# Tuning a helical minibinder against MIZU-KUSSEI 1

The binder covered a surface of Protein MIZU-KUSSEI 1, from Pentapetalae, built mostly of β-strands and their neighbouring loops, with hydrophobic side chains lying among charged and polar ones. All structures and outcomes described here came from computation, not from laboratory measurement.

Target sequence, possibly a single domain of the protein: MITDHATIITLFGTRRGRITLAIQENPHSIPFFMIELPILSSTFYKEMSCDILRVALESETKTHKKKVMEEFVWAIYCNGRKVGYSIRRTQMSDDEVHVMQMLHGVSMGAGVLPPSPSDHHYHQQSRRDHRNDGGGDEKVEKDDGDQFTYLRARFERVVGSKDSEALYMINPDYSEGPELSIFFVRGSFK

Starting binder, 64 residues: SIKEKLKARARYLVEVKGMSYDSAAVWGTLSISDFMRRNGLTEFTMKELFIIASEYMKKYKEAQ

Co-folded model of the target and the binder:
């Protein structure tokens, strides 16, 4: 069971798409922060396999909002390298709702999720066209880029100030899993 | 010491690179964490570095 002090972060996306980051207070709540990172799923998992991944989000906006995570426009850094910009979601897309519903109550894990139900009609028609040879199996339909990969973990939240905080992925002792740290800072010169 | 390196790095980021105090705490933490890993040092976790850097930058800001 996740303690009240642990934050849940989910990183998910389609095989050929970008990774979306979602933050929840617990595995049953709706996310209070969500952003699509300008990082391909393939690149993200490659970086994670190198043991250490450090993501920093430095806001380009500076509003009167009290919490740093309430800012809108973010410069995104991976291991010190700026990879692009993104805008915080104010409303979940249908795909994002689908992923959150599939993972409702899940406290940690990694894997693959089925595509959104709205896409199933085309896959059935395509499958019939491929069954004429020995290679016409469901793997072709699963590899069309509609499946979601996900990583969900508990993170310890450390507040630096009203304008900065860090999240550190919690791993079991002896874990071979990746080390992921995520920093949020309201940017600009002093 | 690691604490003094962290403080010096954070000051450099503010004074020379023009970072905000909060950005300097974050980037100073990342820099010193990398230094520790390259040198096999384990005195501080990244969490501890961030707390130290954040508290130092708060005091530094107040003294300006």
């Amino acid at each position: 069971m996740i303690t009240d002090h642990a934050t849940i972060i989910t990183l998910f996306g389609t095989r050929r798409g970008r990774i979306t980051l979602a933050i929840q207070e617990n595995p049953h709540s709706i996310p209070f922060f969500m952003i699509e990172l300008p990082i391909l799923s393939s690149t993200f998992y490659k970086e994670m396999s190198c043991d250490i991944l450090r993501v920093a989000l430095e806001s380009e906006t500076k509003t009167h909002k009290k919490k740093v995570m309430e800012e809108f426009v973010w410069a995104i850094y991976c291991n010190g390298r700026k990879v692009g910009y993104s805008i915080r979601r104010t409303q979940m897309s249908d795909d994002e709702v689908h992923v959150m519903q599939m993972l409702h109550g899940v406290s940690m894990g990694a894997g693959v999720l089925p595509p959104s139900p709205s896409d199933h009609h085309y896959h059935q028609q395509s499958r019939r066209d491929h069954r004429n040879d020995g290679g016409g199996d469901e793997k072709v339909e699963k590899d069309d880029g509609d499946q979601f990969t996900y990583l969900r973990a508990r993170f310890e939240r450390v507040v630096g100030s009203k304008d900065s905080e860090a999240l550190y992925m919690i791993n079991p002792d002896y874990s071979e899993g990746p080390e992921l740290s995520i920093f949020f800072v309201r940017g600009s010169f002093k | 010491s690691i604490k003094e390196k962290l403080k010096a790095r954070a000051r450099y980021l503010v004074e020379v690179k023009g970072m905000s105090y909060d950005s300097a705490a974050v980037w100073g933490t990342l820099s010193i964490s990398d230094f520790m890993r390259r040198n096999g040092l384990t005195e501080f976790t990244m969490k501890e570095l961030f707390i130290i850097a954040s508290e130092y930058m708060k005091k530094y800001k107040e003294a300006q």

Binder helices 2 and 3 made most of the contacts. On helix 2, V26 lay against target F183 and V185, W27 against target A56, Y77 and G80, and L30 against target R54 and F183. From helix 3, M46 and F50 also reached target F183, while K47 paired with target E156. Each variant was made from, and compared with, the best design so far, called the current lead.

## 1. S31E

Binder S31, on helix 2, had no consistent contact with the target. The variant outperformed the starting design in silico and became the current lead. The glutamate found no lasting partner on the target either, so the contacts did not explain the gain.

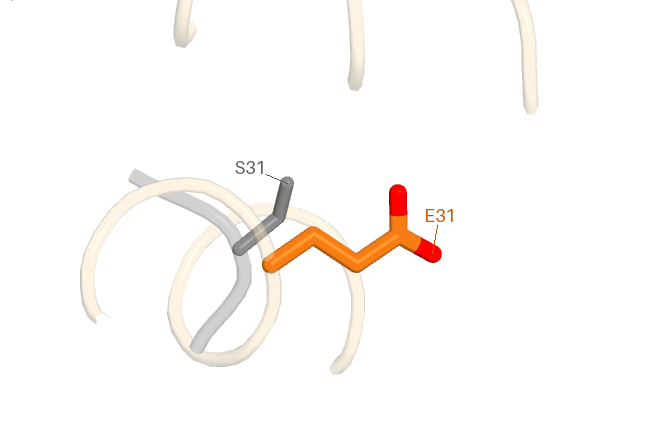
S31E, with the old side chain gray and the new one orange; target residues, blue in close-ups, are too distant to appear here. Only one of the repeated predictions is pictured each time, with dashes for its possible hydrogen bonds; only those that persist from model to model count as bonds in the text.

## 2. V14Q

Binder V14, on helix 1, had touched target K190 in the starting design but made no persistent contact in the current lead. Glutamine came out far behind in the prediction, and valine stayed. Q14 did not engage the target, so the cost may have arisen within the binder's own fold.

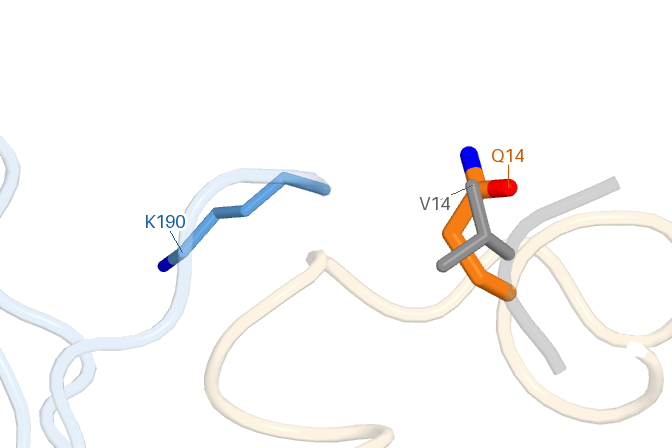
V14Q, shown with target K190.

## 3. F50Y

Binder F50, on helix 3, rested against target V158, G160, E165, A166 and F183. Adding a hydroxyl made the variant underperform by a wide margin in silico, and the change was dropped.

Y50 kept those contacts and added hydrogen bonds to target S164 and the backbone of target E165. Burying a hydroxyl means stripping away its water, and the new bonds may not have repaid that cost.

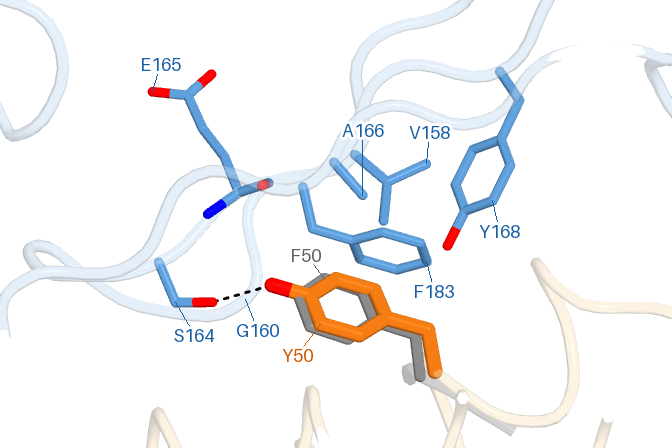
F50Y among target V158, G160, S164, E165, A166 and F183.

## 4. L30R+K47R

Binder L30, on helix 2, touched target R54 and F183. Binder K47, on helix 3, lay along target V158 and Y168 and formed a salt bridge with E156. The double change fell far behind the current lead in the prediction and was discarded.

R30 kept leucine's partners, reached target N79 and hydrogen-bonded to the backbone of target R54. R47 kept the salt bridge but lost target Y168. Placing a positive charge beside target R54 was a plausible penalty, although neither change was tested alone.

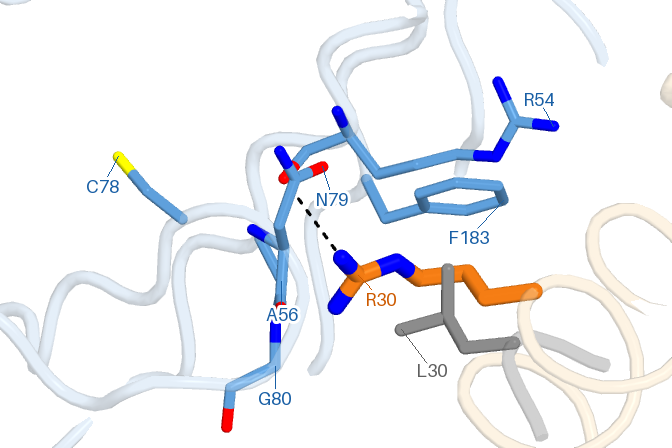
L30R beside target R54, N79 and F183.

## 5. S33R+I51M

Binder S33, on helix 2, hydrogen-bonded to target R54, and binder I51, on helix 3, leaned on target V158. In silico, this pair underperformed heavily and was not kept.

R33 exchanged the hydrogen bond for a salt bridge with target E179, while M51 only grazed V158. The lost bond, extra positive charge near R54 or looser packing could each have outweighed the new bridge.

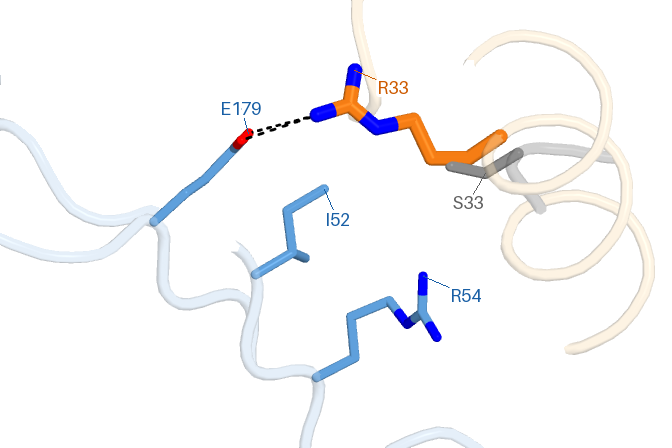
S33R with target I52, R54 and E179.

## 6. W27E+G28A

On binder helix 2, W27 lay against target Y77 and G80, while G28 had no regular partner on the target. The prediction put the variant far behind, and the current lead stood.

The binder could no longer be placed reliably on the target, so no new contacts could be read. Replacing a broad aromatic ring with a smaller, charged group probably removed useful packing, though G28A may have contributed.

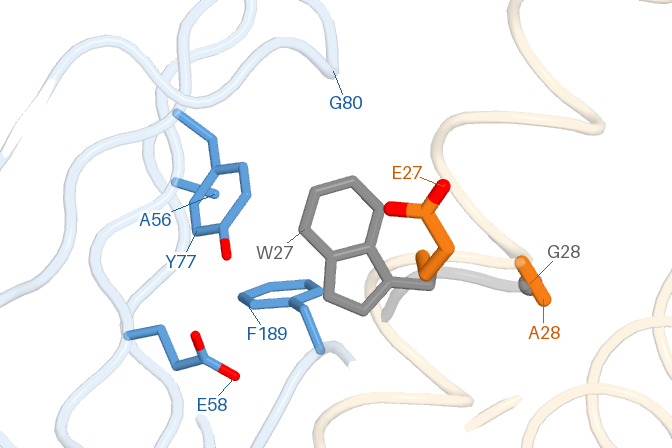
W27E+G28A, shown with target A56, E58, Y77, G80 and F189.

## 7. Y21M

Binder Y21, early in helix 2, made no sustained contact with the target. Methionine underperformed in silico, so tyrosine was retained. M21 also stayed clear of the target, leaving the loss unexplained by the interface.

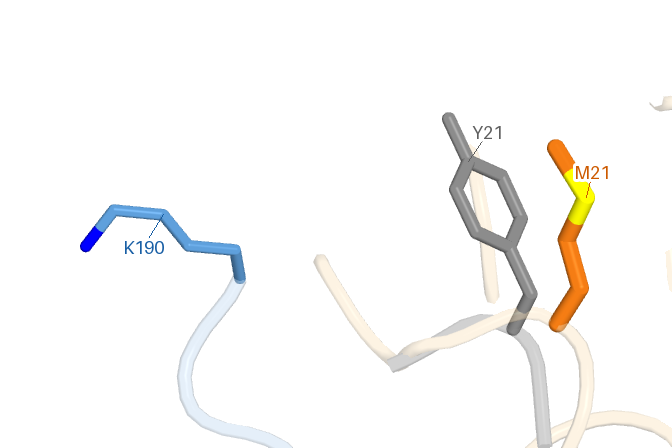
Y21M, shown with target K190.

## 8. S33D+M46E

Both binder positions met target R54: S33 through a hydrogen bond from helix 2, and M46 by packing from helix 3, where it also touched target Y168 and F183. The variant came out ahead in the prediction, and both changes joined S31E in the current lead.

D33 and E46 each formed a salt bridge with R54. E46 also hydrogen-bonded to target S181 while staying against Y168 and F183. Surrounding the arginine with negative charge without giving up the aromatic contacts likely helped, but the credit could not be divided between the changes.

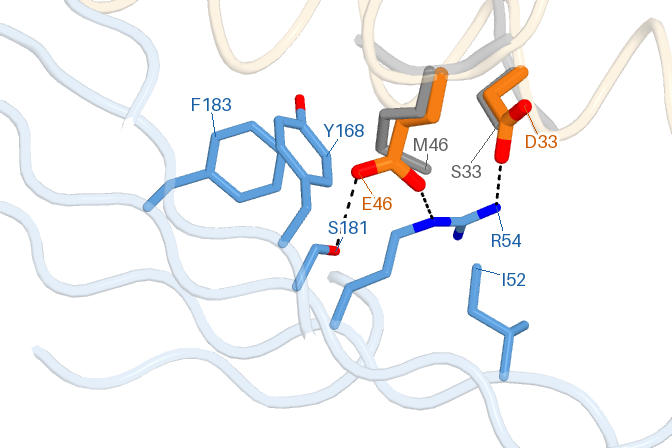
S33D+M46E with target I52, R54, Y168, S181 and F183.

## 9. R38K

Binder R38, on helix 2, had no stable contact with the target. Lysine finished about level with the current lead in the prediction and was not adopted. K38 preserved the charge and likewise had no target partner. Elsewhere, binder S20 lost its contact with target S188 at no evident cost.

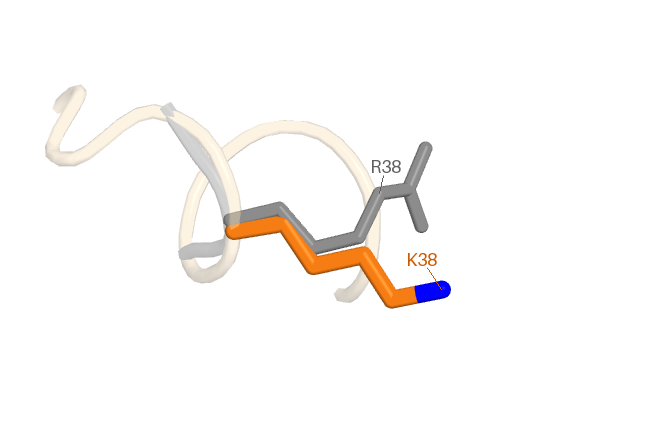
R38K, with no target residue near enough to draw.

## 10. S23P

Binder S23, on helix 2, hydrogen-bonded to target E58. With proline there, the variant underperformed sharply in silico and was set aside.

P23 lost the bond, and the effects spread: binder W27 lost target G80, and binder R37 lost its salt bridge with target E179. Proline lacks both a hydroxyl and a backbone NH, so it may have shifted the helix as well as removing a polar contact.

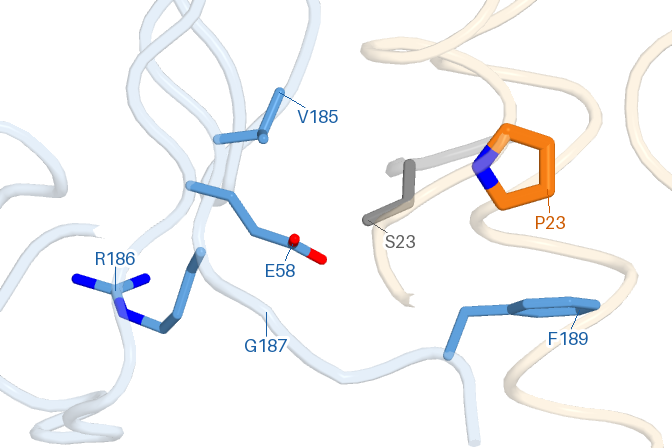
S23P near target E58, V185, R186, G187 and F189.

## 11. L30I

Binder L30 still lay against target R54 and F183. Its isomer isoleucine outperformed it in silico, and this variant became the current lead.

I30 touched the same target residues, so the contacts alone did not explain the gain. Isoleucine branches closer to the backbone and may have fitted the space better while remaining hydrophobic.

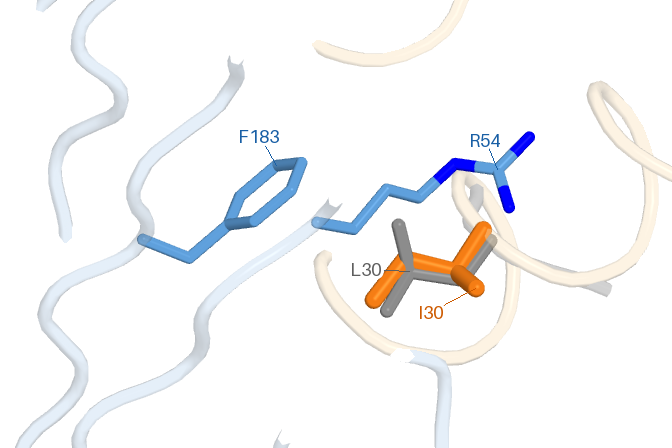
L30I against target R54 and F183.

## 12. I30E+F50L

Binder I30 touched target R54 and F183, while binder F50 covered target V158, G160, E165, A166 and F183. The variant came out far behind in the prediction, and neither change was carried forward.

No dependable bound arrangement emerged. Although glutamate might in principle pair with R54, it would also bring charge next to F183, and leucine offers less surface than phenylalanine. Together they probably disrupted the hydrophobic centre of the interface.

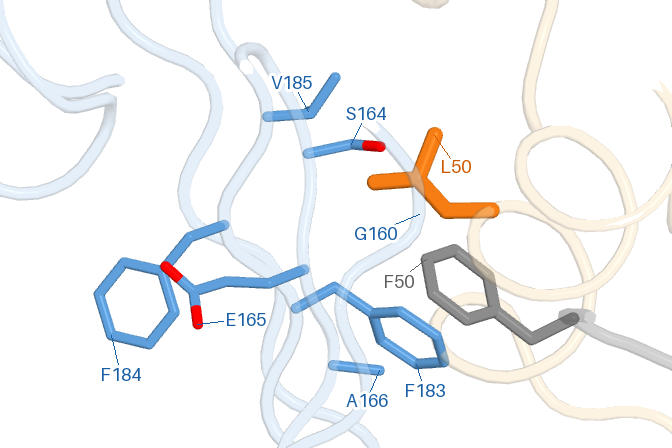
F50L, with the variant overlaid on the earlier design's pose, near target G160, E165, A166 and F183.

## 13. D22S

Binder D22, on helix 2, hydrogen-bonded to target S161 and touched target S164 and the similarly charged D163. The prediction showed essentially no difference with serine, so aspartate remained.

S22 kept the hydrogen bond and the contact with D163, without the charge repulsion. However, it no longer touched S164, and binder W27 lost target G80. Small gains and losses may have cancelled.

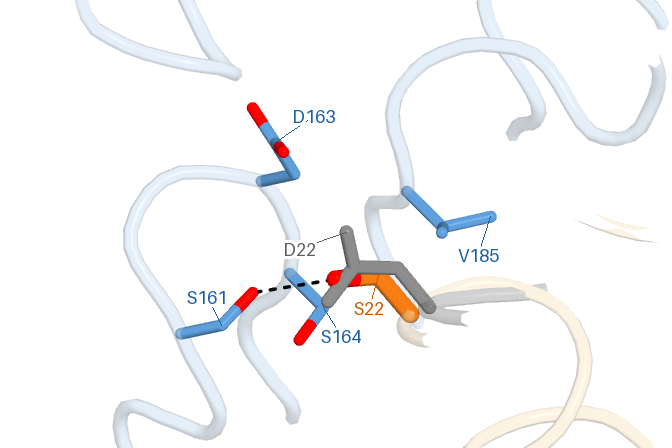
D22S beside target S161, D163, S164 and V185.

## 14. K58H

Binder K58, on helix 3, did not consistently reach the target. The variant roughly tied with the current lead in silico and was not taken up. H58 made no lasting contact either, consistent with a position that contributed little to the interface.

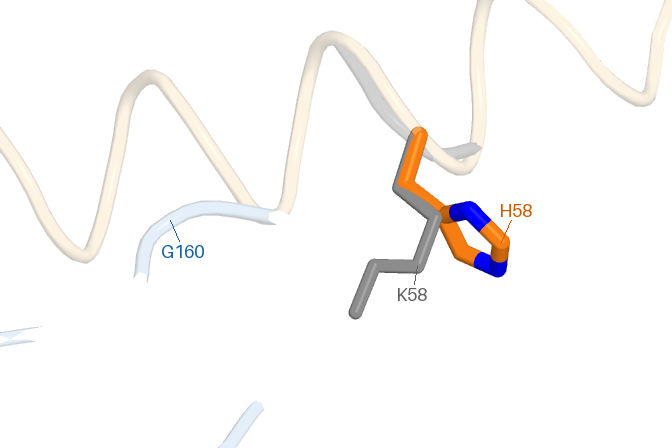
K58H, shown with target G160.

## 15. E46L+K47F

On binder helix 3, E46 formed a salt bridge with target R54, hydrogen-bonded to S181 and touched Y168 and F183. Binder K47 paired with target E156 and lay along V158 and Y168. The variant underperformed by a large margin in silico, leaving the current lead in place.

L46 and F47 kept the hydrophobic contacts but lost the salt bridges and the hydrogen bond. New contacts from binder T29 to target F183 and binder F50 to target S164 did not compensate. This region seemed to need complementary charge as well as packing, though the two changes were not separated.

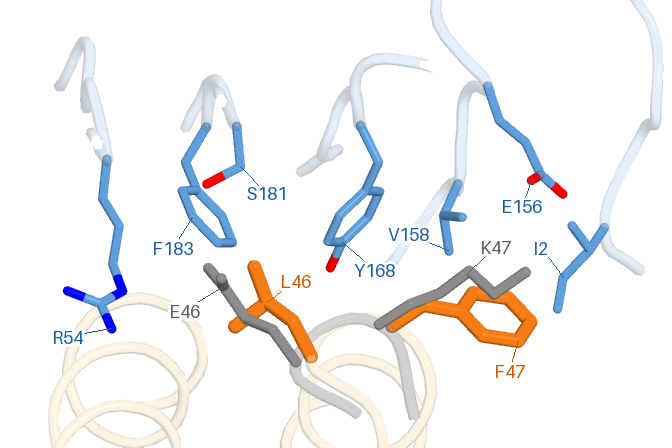
E46L+K47F with target R54, E156, V158, Y168, S181 and F183.

## The final design and what the target favors

The best design was variant 11, carrying L30I+S31E+S33D+M46E. It came out far ahead of the starting design in the prediction, with a confidently modelled interface.

Final sequence: SIKEKLKARARYLVEVKGMSYDSAAVWGTIEIDDFMRRNGLTEFTEKELFIIASEYMKKYKEAQ

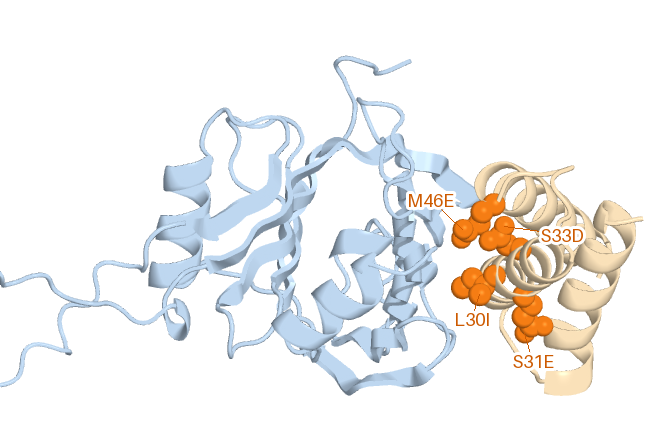
The final complex, with the target pale blue, the binder pale orange and side chains that differ from the start as orange spheres.

The predictions favored a hydrophobic centre over target F183, formed by binder V26, I30 and F50, with binder W27 covering target A56, Y77 and G80. Single changes supported isoleucine over leucine at position 30 and phenylalanine over tyrosine at 50. The case for an aromatic ring at 27 rested on a paired change, and V26 was never varied.

Around that centre, they favored matched polar partners: acidic binder residues at 33 and 46 facing target R54, lysine at 47 facing target E156, and serine at 23 facing target E58. The evidence for these charge preferences also came from paired changes.

The predictions argued against charge at binder positions 27 and 30, arginine near target R54, proline at 23, and replacing the charged pair at 46 and 47 with hydrophobic residues. They also favored keeping binder V14 and Y21, despite their lack of lasting target contacts, whereas the changes tried at 22, 38 and 58 made little difference.